# Designing a nanobody against a DUF1801 domain-containing protein from Bacillales

Target sequence: MNQQVTDYIQNITNESQVEVCKRIRQLIHENIPNVEEQVKYKQAFYSILGKQVCVYFPAKDWINVTLFQAANLEAPAGFFEKSDHADRKTIKIRNGKEFDFDVLAGLFKKLGEAQ

Starting nanobody, numbered sequentially along the chain: QVQLVESGGGMVQPGGSLRLSCAASGFTIKDYFMHWVRRAPGKGPEWVSTIYDDGGDTSYADSVEGRFTISRDNAKNTLYLQMNSLKPEDTALYYCAKEVFDDTIDESDYWGQGTQVTVSS

Here is the predicted structure of the unmutated complex.
């Protein structure tokens, strides 16, 4: 666990967003073996063997989660934001709204398996 | 084919201002994180600023916060960096980057040729 990412999360001013980011971080480490974590561009940045797999950051009203190398990932309707990019998926975890973290965990597992 | 073309650099005295532009083609900038990155003489790349894909959220390196403003015009598919209160340490070649800045990025089409900013007396 990288202290830079720990500090990044703890410095988020919105406490509910801190808890969501802690949950996302936990799910990444549980489901993506040998993932490397750091802070880049004021985002929590995750890679495997130097290749980017995921970033998240607190926006004003949501946590933004972007998955890379994601062309073959599937999720229930409405889970991903609309995008023209075939190989990435964006998820917005909106403040105060229910969110299905089990779907997210499954996506991280598939990212880890796809290497 | 993705292309990024930076412009608007030049020589300016300390305290001056410049506005950089990054014209994008081959993709729609509103769908991506867009970054400004700079490379000072003899130094590696330094992240400067990011605008997120919703157009509302921005972030800045501590060294430029309060002086620089990133923005974009989705109709022109163009990214901007307004640089105010320029200092000699802002002297660098400035690039825009699509999505992710990383030394291990294997796609040269995420980087243009850059635009030079020189701040000196």
């Amino acid at each position: 666990m990288n202290q830079q990412v720990t500090d990044y999360i703890q410095n988020i001013t919105n406490e509910s967003q801190v808890e969501v980011c802690k949950r996302i971080r936990q799910l990444i480490h549980e489901n993506i073996p040998n993932v490397e974590e750091q802070v880049k561009y004021k985002q929590a940045f995750y890679s495997i063997l130097g290749k980017q797999v995921c970033v998240y950051f607190p926006a004003k009203d949501w946590i933004n989660v972007t998955l890379f190398q994601a062309a073959n990932l599937e999720a229930p309707a409405g889970f991903f934001e609309k995008s023209d990019h075939a190989d990435r998926k964006t998820i917005k975890i909106r403040n105060g709204k229910e969110f299905d973290f089990d779907v997210l965990a499954g996506l991280f597992k598939k990212l880890g398996e796809a290497q | 084919q993705v292309q990024l073309v930076e412009s608007g650099g030049g020589m300016v005295q300390p305290g001056g201002s410049l506005r950089l532009s990054c014209a994008a083609s081959g993709f729609t900038i509103k769908d991506y994180f867009m970054h400004w990155v700079r490379r000072a003489p003899g130094k590696g790349p330094e992240w400067v600023s990011t605008i997120y894909d919703d157009g509302g959220d921005t972030s800045y390196a501590d060294s430029v916060e309060g002086r620089f403003t990133i923005s974009r015009d989705n109709a022109k598919n163009t990214l901007y960096l307004q640089m105010n209160s320029l200092k000699p340490e802002d002297t660098a070649l400035y690039y825009c980057a699509k999505e992710v800045f990383d030394d291990t990025i294997d796609e040269s089409d995420y980087w243009g040729q850059g635009t030079q900013v020189t701040v000196s007396s």

All structures and outcomes here are computed predictions, with no affinity measurements behind them.

1. What do D31S+F33W+G55D do for the starting nanobody, which has no reliable pose and thus no defined contacts? Result: The design ranks far better and becomes the template for further changes. W33 lies against target V55, F57, T66, F68 and R88, S31 hydrogen-bonds to target D84, and D55 grazes target W62 and K92. Tryptophan's broad ring plausibly suits this largely hydrophobic strand surface, though the three changes share the credit.

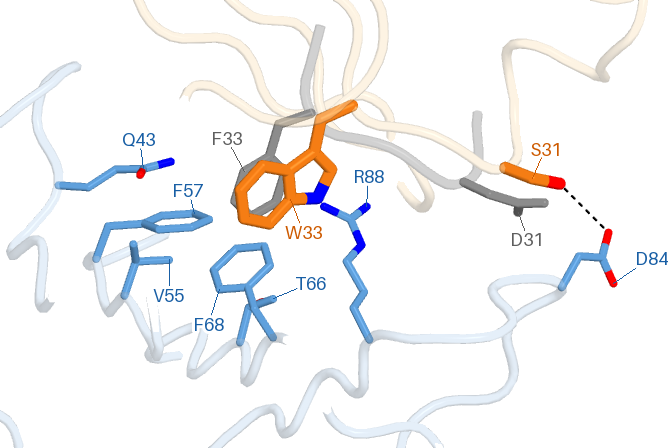
F33W+D31S near target V55, F57, F68, D84 and R88, with old side chains gray, new ones orange and target residues blue. Only one of the repeated predictions is pictured each time, with dashes for its possible hydrogen bonds; only those that persist from model to model count as bonds in the text.

2. How does Y52S+D103E+I105F fare? Y52 hydrogen-bonds to target Q43 and rests on F57. D103 hydrogen-bonds to target Q38 and S47, pairs with K40 and touches G50, while binder I105 has no lasting contact. Result: It comes out far behind in the prediction. No reliable pose remains, perhaps because serine cannot replace tyrosine's ring and reach.

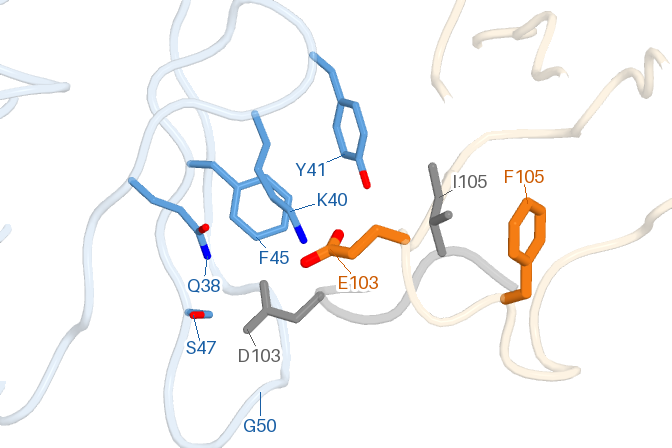
D103E+I105F overlaid on the template's pose, near target Q38, K40, Y41 and S47.

3. What follows from S31L+E99Q+I105L? S31 hydrogen-bonds to target D84, E99 forms a salt bridge with target R88, and I105 lacks a steady partner. Result: The variant ranks far worse and cannot be placed with confidence. Losing serine's hydroxyl or glutamate's charge could each contribute.

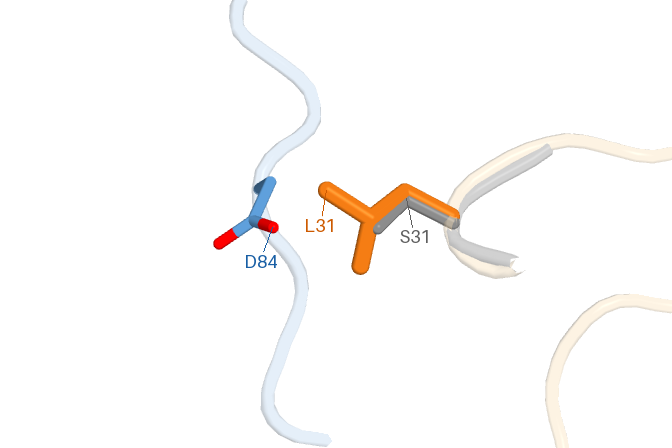
S31L overlaid on the template's pose, beside target D84.

4. What about D53Y+D54E+I105W? D53 and D54 form salt bridges with target R88 and K92 respectively, and I105 makes no consistent contact. Result: This is a far poorer predicted binder, with no dependable pose. Removing the charge at 53 is one suspect, since 54 stays acidic.

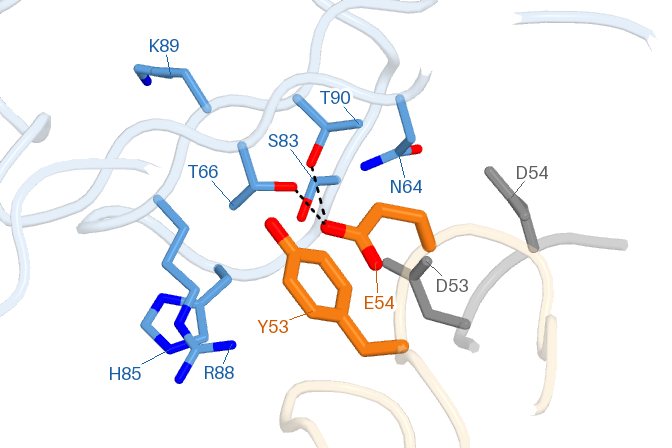
D53Y+D54E near target T66, H85, R88 and T90.

5. What does D57V do, where the aspartate only brushes target A59 and W62? Result: The modelled interaction gets stronger, and D57V joins the template. Valine settles against target W62, probably a good match for its nonpolar side chain, although binder S31 loses its hydrogen bond to target D84.

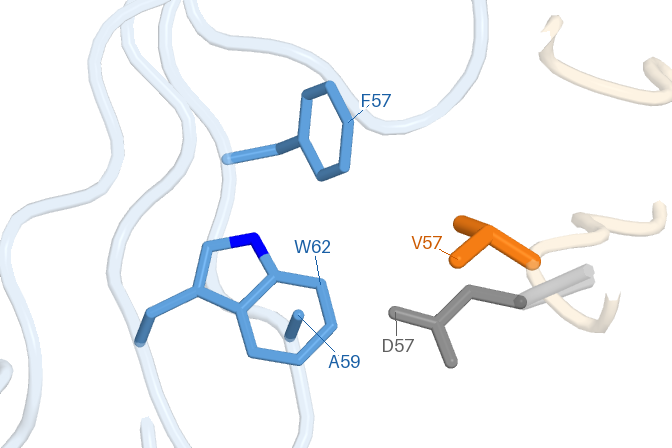
D57V near target F57, A59 and W62.

6. What happens when D53Y alone replaces the aspartate paired with target R88? Result: The design ranks far worse, and its placement becomes uncertain. This isolates one change from round 4 and suggests that the arginine needs an acidic partner here, or that tyrosine is too bulky.

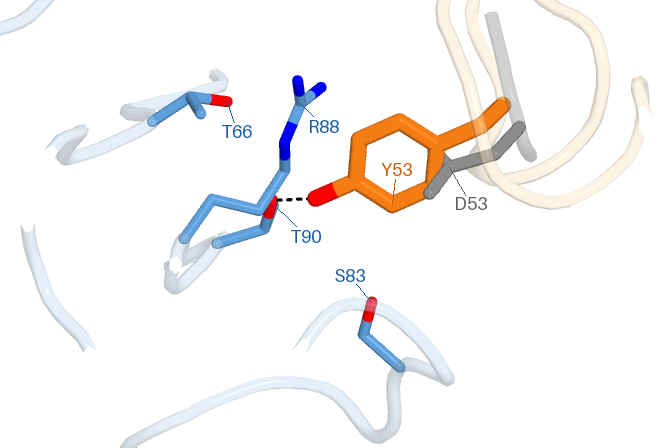
D53Y near target T66, S83, R88 and T90.

7. How does W33R+T104S compare? W33 covers target V55, T66, F68 and R88, while binder T104 has no regular partner. Result: The pair is predicted to weaken binding greatly, leaving no credible pose. Arginine would put positive charge on a hydrophobic patch beside target R88, a likely mismatch.

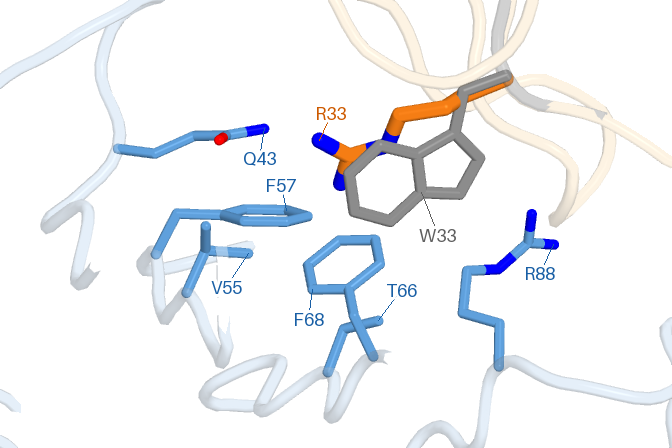
W33R overlaid on the template's pose, near target V55, T66, F68 and R88.

8. What comes of Y52D+S59A? Y52 engages target Q43 and F57, and S59 skims target Y41 and K42. Result: The variant falls far behind in the prediction, without a settled pose. As in round 2, losing the tyrosine is a plausible cause, but it is not tested alone.

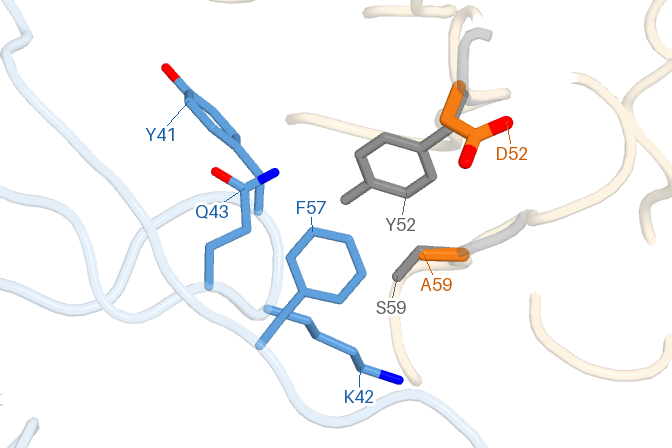
Y52D+S59A overlaid on the template's pose, near target Y41, K42, Q43 and F57.

9. Where does W33S+D103E+T104V rank? W33 sits on the target's hydrophobic patch, D103 now only grazes target K40, and T104 has no persistent contact. Result: It ranks far worse, and no trustworthy pose emerges. Serine probably leaves much of the patch uncovered, though the other changes may contribute.

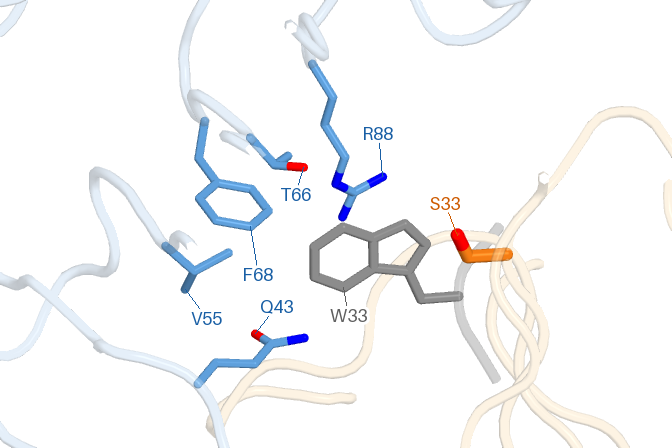
W33S near target V55, T66, F68 and R88.

10. What is the effect of W33D+F101L? W33 contacts target V55, T66, F68 and R88, and F101 leans on target Y41. Result: The modelled interaction gets much weaker. The nanobody shifts, with L101 still on target Y41 but D33 finding no steady partner. Binder D102 gains contact with target Q52, while S31 and D53 lose their bonds to target R88. A small charged residue seems ill suited to replacing the ring.

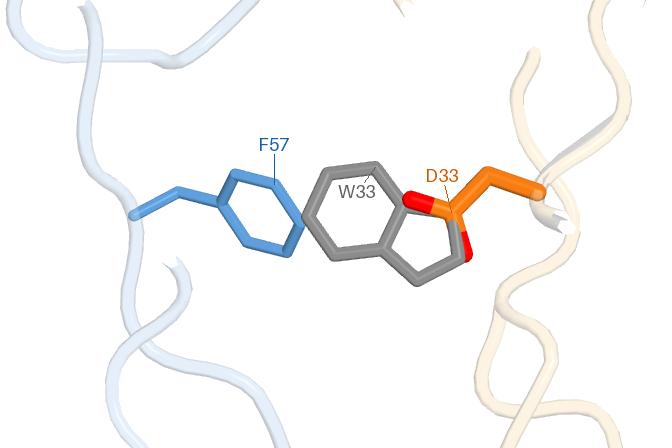
W33D near target F57, with the template overlaid on the variant's pose.

11. How does V100I+D102S fare in CDR3? Both original residues lightly touch target Q52, and D102 also brushes target Y41. Result: It comes out ahead in the prediction and becomes the template. I100 rests against target Y41, and S102 hydrogen-bonds to that residue through its backbone. F101 gains a backbone hydrogen bond with target Q52, and S31 regains target D84. A better-seated loop may outweigh binder D103 now lying near the like-charged target E36.

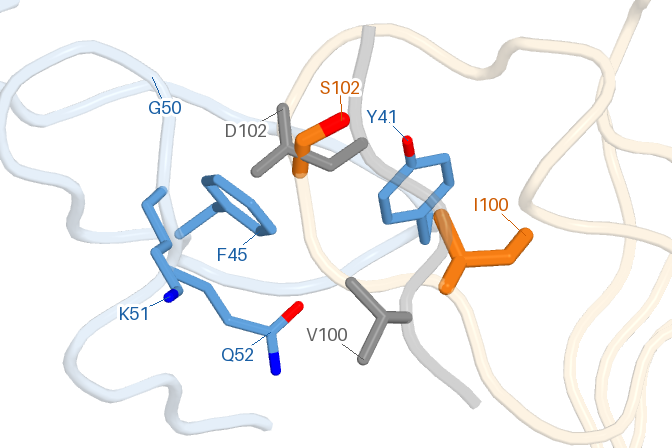
V100I+D102S near target Y41, F45, G50 and Q52.

12. What do W33F+V57E+S102D do together? W33 covers the hydrophobic patch, V57 contacts target W62, and the S102 backbone bonds to target Y41. Result: They make a far poorer predicted binder. F33 keeps target V55, T66 and R88 but loses F68, E57 moves to target A59, and D102 makes only glancing contacts. CDR3 loses hydrogen bonds to target Y41, Q52 and Q38, and binder D54 nears the like-charged target E81. The smaller ring and loosened loop may both matter.

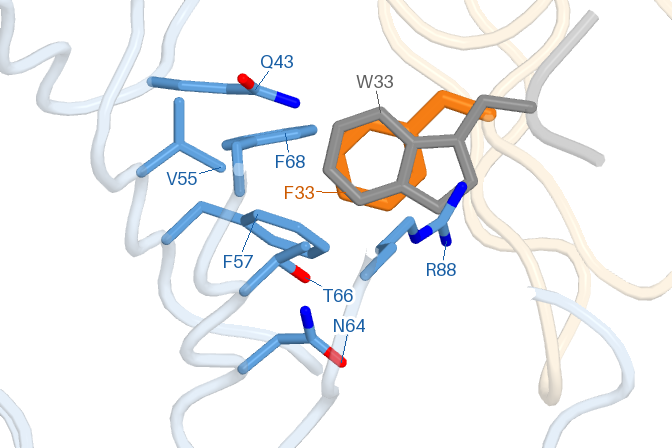
W33F near target V55, T66, F68 and R88.

13. What happens with E99D, which shortens an acid that hydrogen-bonds to target H85 and pairs with R88? Result: The design ranks worse. The salt bridge survives, but the H85 bond goes, as do backbone bonds from S31 to target R88 and from F101 to target Q52. Reach appears to matter alongside charge.

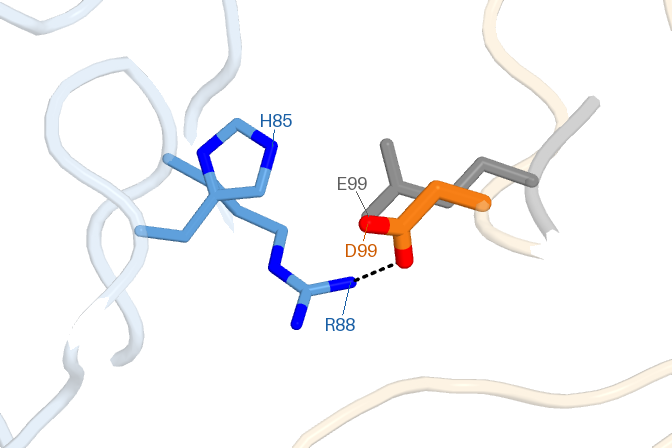
E99D beside target H85 and R88.

14. How does W33F+V57Q compare, with W33 starting on the hydrophobic patch and V57 on target W62? Result: It comes out far behind in the prediction. In a shifted pose, F33 meets target F57, W62 and N64, while Q57 touches target A59 and bonds to the K60 backbone. Hydrogen bonds to target Q43, Q52 and Y41 disappear. Together with round 12, this suggests, without isolating it, that phenylalanine anchors less well than tryptophan.

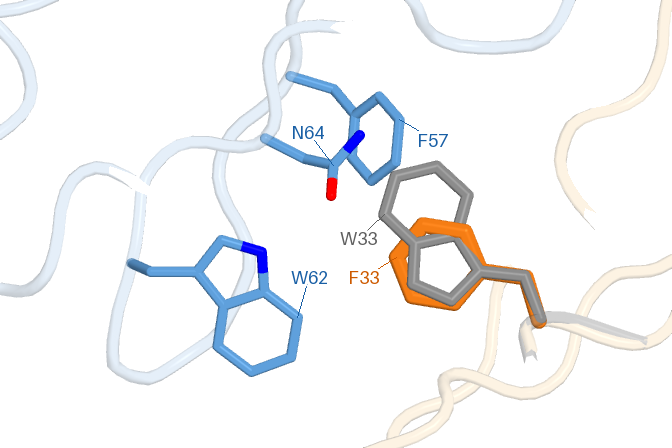
W33F near target F57, W62 and N64, with the template overlaid on the variant's pose.

15. What follows from S31K+D53E+V57E? S31 hydrogen-bonds to target D84 and R88, D53 pairs with target R88, and V57 rests on target W62. Result: The combination is predicted to strengthen binding and becomes the template. K31 forms a salt bridge with target D84, E53 keeps the R88 bridge, and both hydrogen-bond to target H85. E57 lies against target A59 and W62, so packing, more than charge removal, may explain round 5. F101 gains contact with target R88, although CDR3 loses backbone bonds to target Q52 and G50. Richer polar pairing probably helps, but no change is isolated.

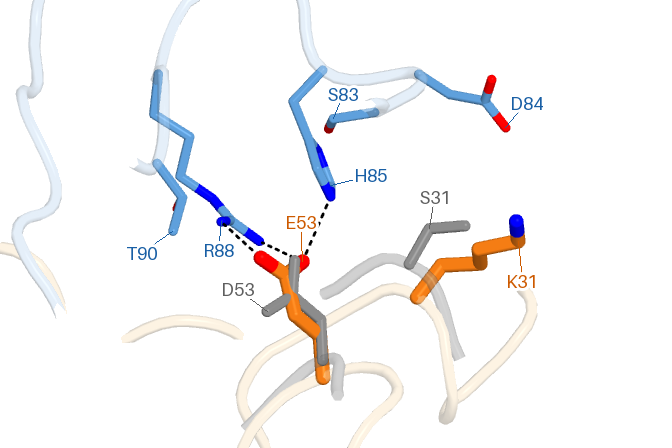
S31K+D53E near target D84, H85 and R88.

16. What does D55S do, now that the aspartate lies against target W62 and forms a salt bridge with K92? Result: The modelled interaction gets far weaker. S55 holds neither partner, and binder K31 and E53 lose their hydrogen bonds to target H85, though E99 gains one. The acid seems to steady the interface beyond its own contacts.

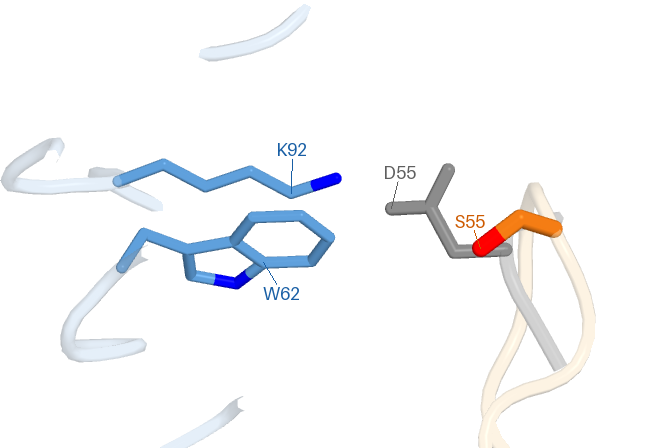
D55S beside target W62 and K92.

17. What comes of Y52F+E99W? Y52 hydrogen-bonds to target Q43 and contacts F57, while E99 pairs with target R88. Result: The variant ranks far worse and has no convincing pose. The missing hydroxyl, lost charge or added bulk could each be responsible.

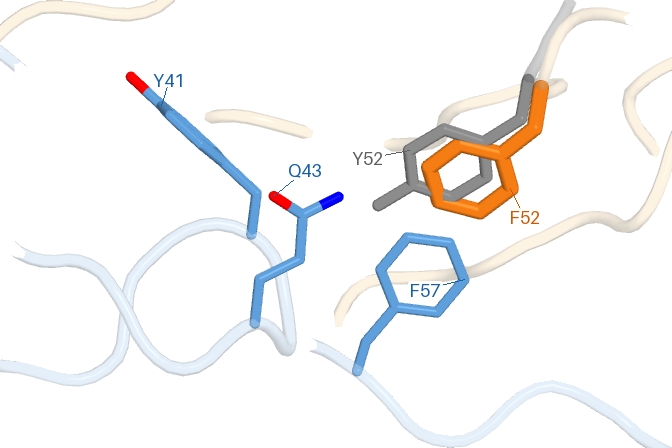
Y52F near target Y41, Q43 and F57.

The best design is the template from round 15, a far better predicted binder than the start, with a confidently modelled interface. It carries D31K+F33W+D53E+G55D+D57E+V100I+D102S.

Final sequence: QVQLVESGGGMVQPGGSLRLSCAASGFTIKKYWMHWVRRAPGKGPEWVSTIYEDDGETSYADSVEGRFTISRDNAKNTLYLQMNSLKPEDTALYYCAKEIFSDTIDESDYWGQGTQVTVSS

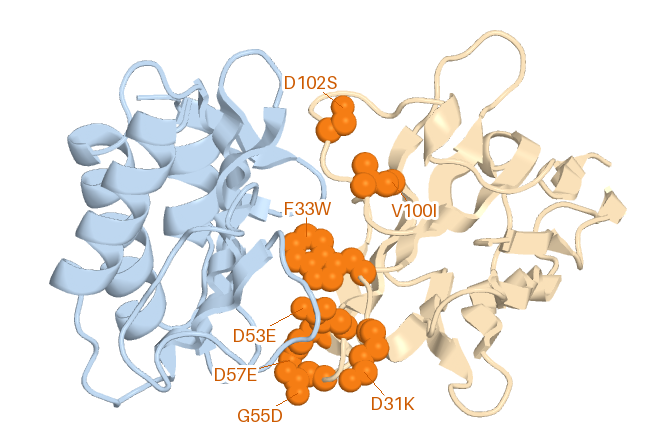
The final complex, with the target pale blue, the binder pale orange and side chains that differ from the start as orange spheres.

The predictions favor a large aromatic anchor surrounded by matched charges. Tryptophan at binder 33 covers target V55, T66 and F68, and tyrosine at 52 offers a ring to target F57 and a hydrogen bond to Q43. Acids at binder 53 and 99 pair with target R88, with glutamate preferred at 99. Aspartate at 55 meets target K92, and lysine at 31 complements target D84.

Around this core, the models favor a side chain at binder 57 that can rest on target W62, and a CDR3 that holds target Y41 through I100, I105 and the S102 backbone, with F101 against target Q52, F68 and R88. Framework W47, Y60, D62 and E65 engage target K42, though no round tests them.

The clearest changes to avoid, each tested alone, are tyrosine at binder 53, serine at 55 and, less severely, aspartate at 99. Every variant replacing W33 or Y52 also ranks far worse, always alongside other changes, so the predictions favor keeping both rings.